Minibinder changes against a sigma-70 family RNA polymerase sigma factor

A phenylalanine, the first of an adjacent pair on a target helix, marked this site by offering the binder both its ring and its backbone. The target was a sigma-70 family RNA polymerase sigma factor from the Terrabacteria group, and the binder was a helical protein of 63 residues. All structures and effects described here were computed, and none was confirmed by experiment.

Target sequence: MRALGRPAGDDDRPLIERVRKGDQDAARTLYERYFDRIYNYVYARLGRAEDAEDLAIDTMTRSLTRLDQFQDQGVAFSSWVYKIAHNATIDHYRRHGKVTLVSLEQATLPQSADPSELAVEQLSNEDLRIALRALTDEQQQVLILRFFQDLTAAQVAGIMGKSVGAVQALQHRALGSLERALQGRAVN

Starting binder: MSKKELIKKMKKEDPDKVVKEAYDDLKKKMKDDPDNREYYVGKMFQLFFILIFFLLGKLKIKR

That phenylalanine was the target's F147. The binder's third helix laid F45, F48, F49, I52 and L56 along a largely nonpolar target surface that included Y43, L128, F147, F148 and L175. Around it, the target's acidic D36, E117 and E179 formed salt bridges with the binder's R37, K11 and K60. Each mutant was compared with the parent, meaning the best design up to that point.

L56K made predicted binding far weaker. The leucine, late in helix 3, had rested against the target's L175 and E179, and the mutant could not be placed reliably. Lysine might have paired with E179, but the loss of a branched nonpolar group beside L175 probably mattered more. The change was dropped.

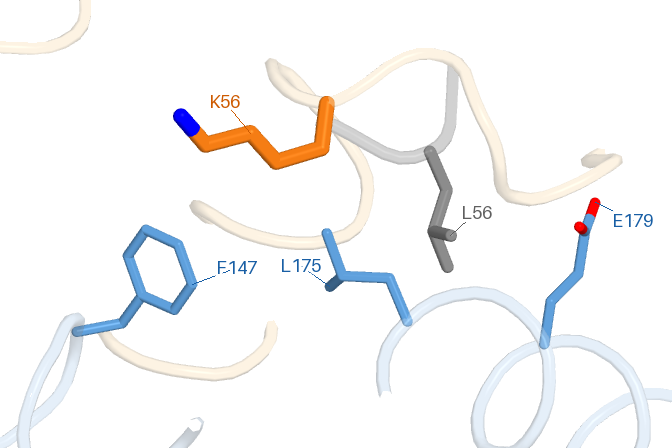
L56K laid onto the parent's pose, with the old side chain gray, the new one orange and target residues F147, L175 and E179 blue. These views use one predicted model apiece and draw its polar contacts as dashes; the description keeps to bonds found in a majority of the models.

With I50L, predicted binding was about the same. The isoleucine in helix 3 had touched the target's V120, whereas leucine found no consistent partner. That contact therefore seemed to contribute little, and the parent was kept.

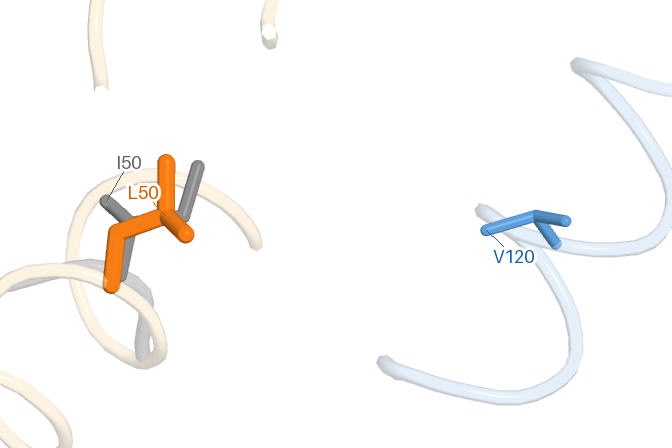
I50L beside target residue V120.

G42A also left predicted binding essentially unchanged. The glycine in helix 3 had made a backbone hydrogen bond to the target's N125, while alanine only grazed Y43, T108 and N125. There was apparently room for a methyl group but little to gain from one, so glycine stayed.

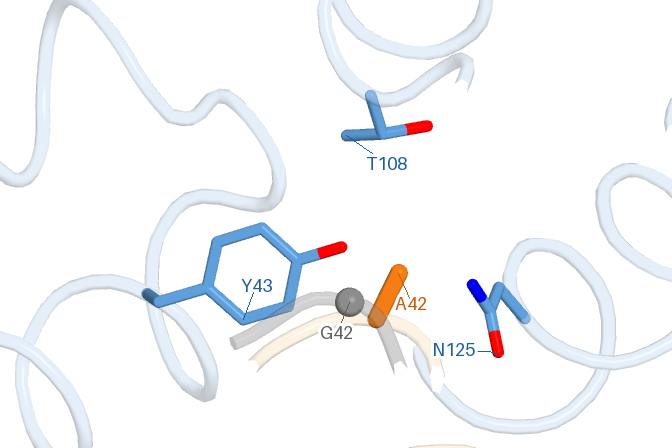
G42A with target residues Y43, T108 and N125.

The mutant combining F45L, L51R, F53A and K60R, all in helix 3, had weaker predicted binding. Leucine at 45 kept the target's Y43, A44 and F148 but no longer reached N125, L128, R129 or L132. Alanine at 53 retained only V120 from a broad patch. R51 added a salt bridge to the target's D150, and R60 preserved the one to E179. Removing the aromatic rings plausibly outweighed the new pairing, though the changes were not separated. None was kept.

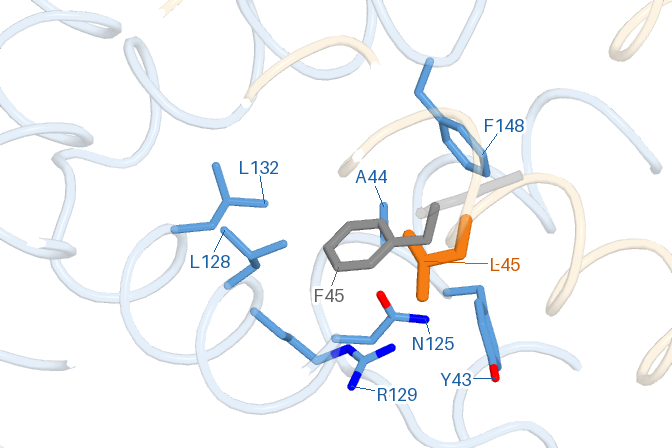
F45L among target residues Y43, A44, N125, L128, R129, L132 and F148.

E38K gave stronger predicted binding, and this mutant became the parent. Both glutamate and lysine, early in helix 3, lay against the target's A49, so the local contacts did not explain the gain. One possibility is that a positive charge better suited a neighbourhood containing the target's acidic E50 and E53.

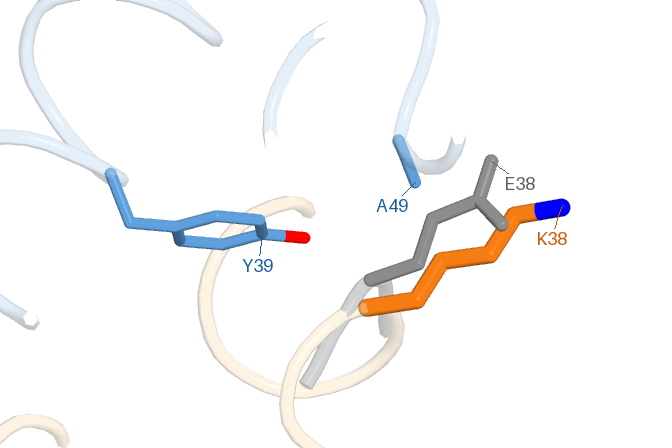
E38K near target residues Y39 and A49.

Together, Y23Q, I50L, L51A and L56V made predicted binding far weaker, and the set was discarded. No dependable pose emerged. In the parent, Y23 on helix 2 had hydrogen bonded to the backbone of the target's F147 and leaned on F148, while L51 covered F147 and L56 met L175. Shrinking these side chains at once probably removed too much nonpolar contact.

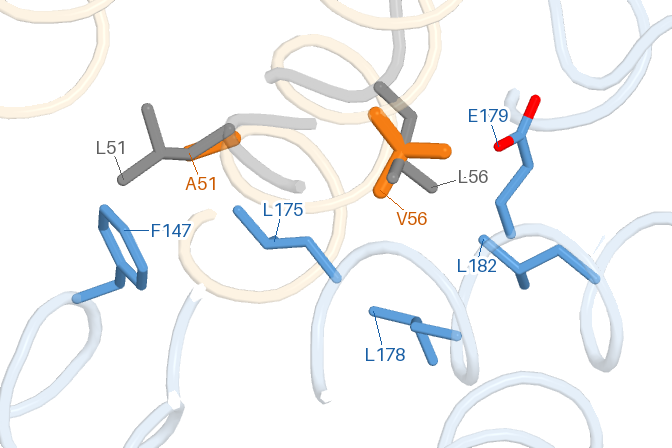
L56V and L51A with target residues F147, L175, L178, E179 and L182.

A mutant carrying S2T, L55Q and L59M was predicted to bind more weakly and was not retained. Position 2, in a loop, had no lasting target contact in either form. In helix 3, Q55 stayed on the target's F147 and added L175, while M59 settled against H172 and L175. These added contacts did not account for the decline, although placing a polar amide against nonpolar side chains may have carried a cost.

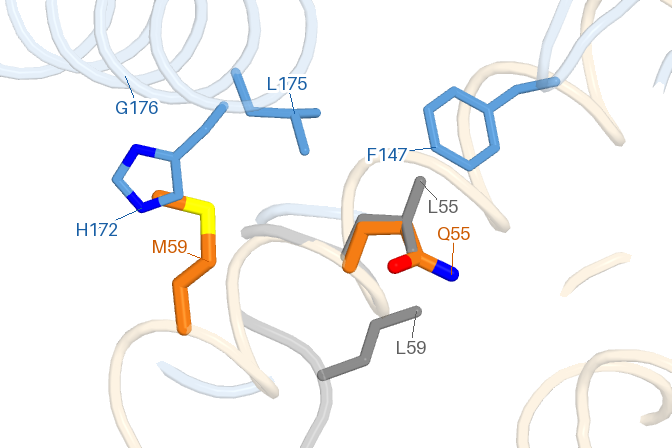
L59M and L55Q, with the old binder laid onto the new pose, beside target residues F147, H172, L175 and G176.

F48M weakened predicted binding. From the middle of helix 3, the phenylalanine had reached the target's L128, L143, I144, F147 and F148, but methionine held only F147 and F148. A slim, flexible chain apparently filled this hydrophobic pocket less well than a ring, even with a new hydrogen bond from binder Q46 to target N125. F48 was kept.

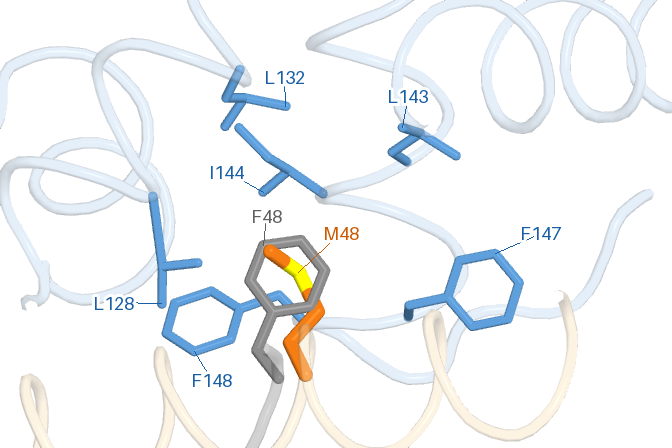
F48M among target residues L128, L132, L143, I144, F147 and F148.

When L55Q was made alone, predicted binding was weaker. Glutamine still lay on the target's F147, but the binder's F45 lost contact with F148 and its F48 lost L128. Leucine was probably the better partner for the aromatic ring in this parent, and it stayed. This change may also have contributed to the earlier decline with S2T and L59M.

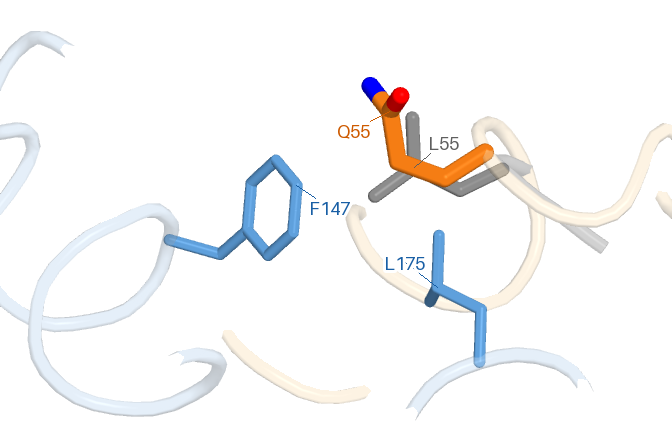
L55Q beside target residues F147 and L175.

R37F led to far weaker predicted binding. The arginine, near the start of helix 3, had lain along the target's F35 and Y39 and formed a salt bridge with D36. Phenylalanine touched Y39 and D36 but could not pair with the charge, and the binder's M30 lost its contacts with D36 and N40. Setting a nonpolar ring against the aspartate was a likely cause, and arginine was retained.

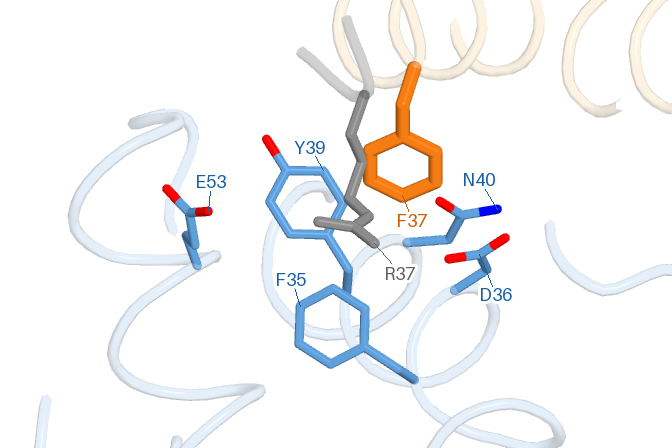
R37F with target residues F35, D36, Y39, N40 and E53.

For K4E, F49P, I52L and L59M together, predicted binding was far weaker, and the parent stood. The mutant's position on the target was uncertain. F49 had contacted the target's L123 and L128, and proline there both removed the ring and probably disturbed helix 3, since it cannot donate a backbone hydrogen bond. K4E may also have brought a like charge near the target's E121.

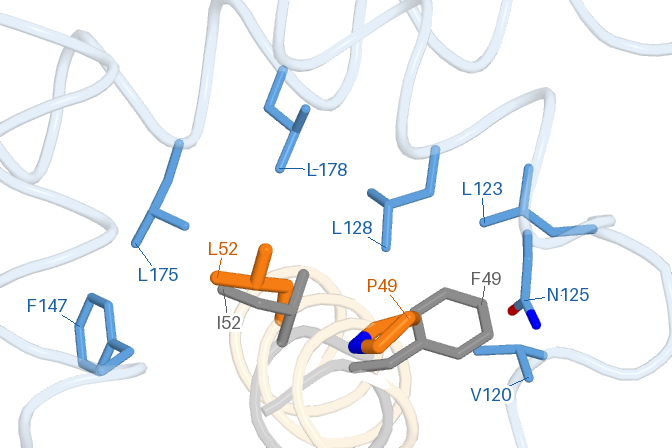
F49P and I52L with target residues V120, L123, N125, L128, F147, L175 and L178.

Combining K11R, M30E, F45Y and F53V left predicted binding far weaker. In helix 1, R11 lost the salt bridge to the target's E117, and in helix 2, E30 put a negative charge close to D36. Y45 kept most of the phenylalanine's partners but lost R129, while V53 kept V120 and lost L182. Repulsion from D36 and a hydroxyl in a mostly nonpolar pocket were both plausible costs. The set was dropped.

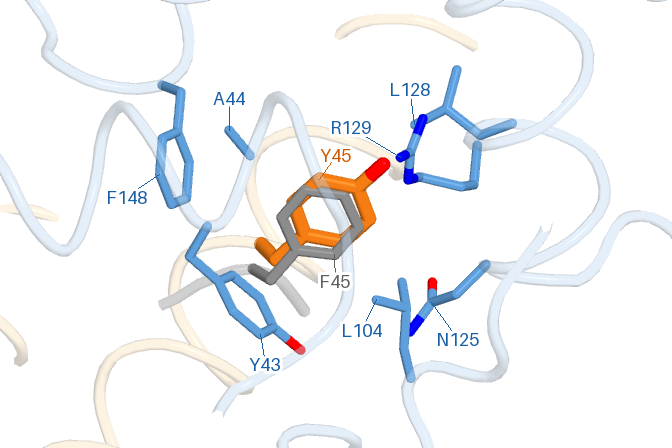
F45Y among target residues Y43, A44, L104, N125, L128, R129 and F148.

The mutant with M30Q, L51Y and L59M showed stronger predicted binding, and all three changes were carried forward. Q30 stayed against the target's D36 and hydrogen bonded to N40, which methionine had merely touched. A neutral amide plausibly suited this polar spot better than the earlier glutamate. Y51 remained on F147, and M59 had no persistent contact. The binder's K27 also gained a hydrogen bond to the backbone of target Q149. No single change could be credited.

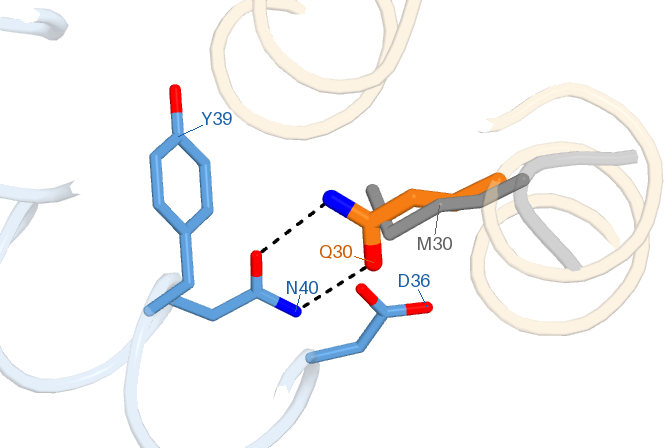
M30Q beside target residues D36, Y39 and N40.

I52L made no appreciable difference to predicted binding. Leucine kept the isoleucine's contacts with the target's F147 and L178 and added L128. Either isomer seemed to serve at this helix 3 position, and the parent kept isoleucine.

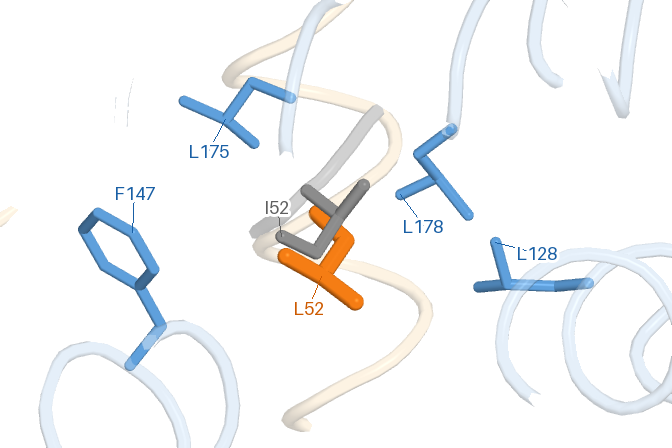
I52L with target residues L128, F147, L175 and L178.

With F45R, I52F and L56A, predicted binding became far weaker, and the changes were rejected. The mutant had no trustworthy pose. Arginine brought a charge to where F45 had nestled among the target's Y43, L128 and F148, and alanine shortened the side chain that had met L175. Either could have been costly, as could a bulkier residue at 52 beside F147 and L178.

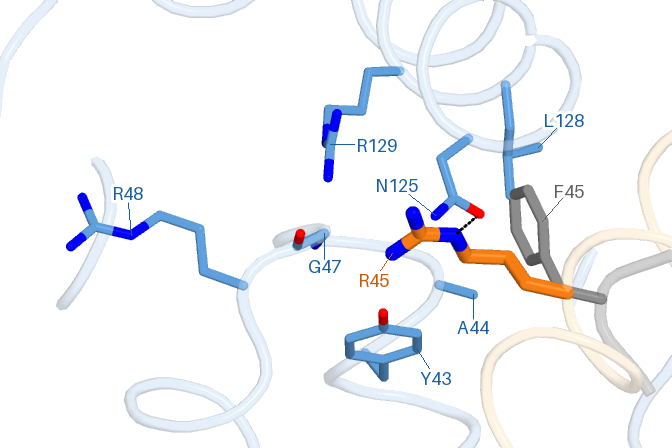
F45R with target residues Y43, A44, G47, R48, N125, L128 and R129.

F49I, F53V, L55Q and K60R, all in helix 3, together made predicted binding stronger and were adopted. I49 kept the target's L123 and L128 and added N125. V53 sat against P115 and V120, where the parent's phenylalanine had only brushed L123. Q55 touched L175 as well as F147. Unlike the parent's lysine, which had no stable partner, R60 formed salt bridges with D114 and E179. Because L55Q alone had been unfavorable in an earlier parent, its cost may have been offset here or altered by its new neighbours.

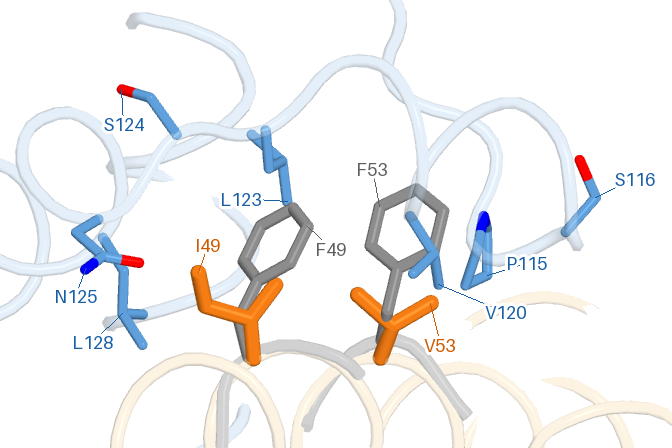
F49I and F53V with target residues P115, S116, V120, L123, S124, N125 and L128.

This mutant was the best design overall, with a confidently modelled interface and far stronger predicted binding than the start. It carried M30Q, E38K, F49I, L51Y, F53V, L55Q, L59M and K60R.

Final binder: MSKKELIKKMKKEDPDKVVKEAYDDLKKKQKDDPDNRKYYVGKMFQLFIIYIVFQLGKMRIKR

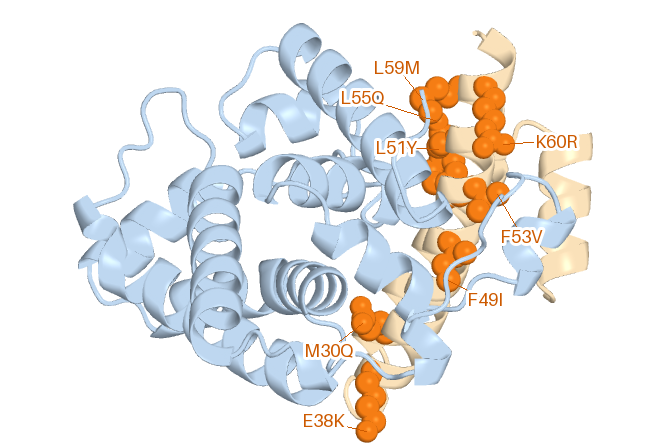
The whole final complex, with the target pale blue, the binder pale orange and side chains that differ from the start as orange spheres.

The predictions favored a binder helix with phenylalanines at 45 and 48, filling the surface around the target's Y43, L128, F147 and F148, and leucine at 56 against L175. Single changes supported F48 and L56, whereas the case for F45 rested on its broad contacts and on combined mutants. Smaller branched side chains were acceptable at 49 and 53 in the final combination, and either leucine or isoleucine served at 50 and 52. At 55, the only isolated comparison favored leucine over glutamine.

Around that core, the predictions favored positive or neutral polar groups facing the target's acidic rim: arginine at 37 for D36, lysine at 38 and, with less direct support, glutamine at 30 for N40 and arginine at 60 for D114 and E179. They argued against losing the charge at 37, losing the ring at 48 or placing lysine at 56. Combined mutants also suggested avoiding an acid beside the target's D36, a charge at binder position 45 and proline within the binding helix.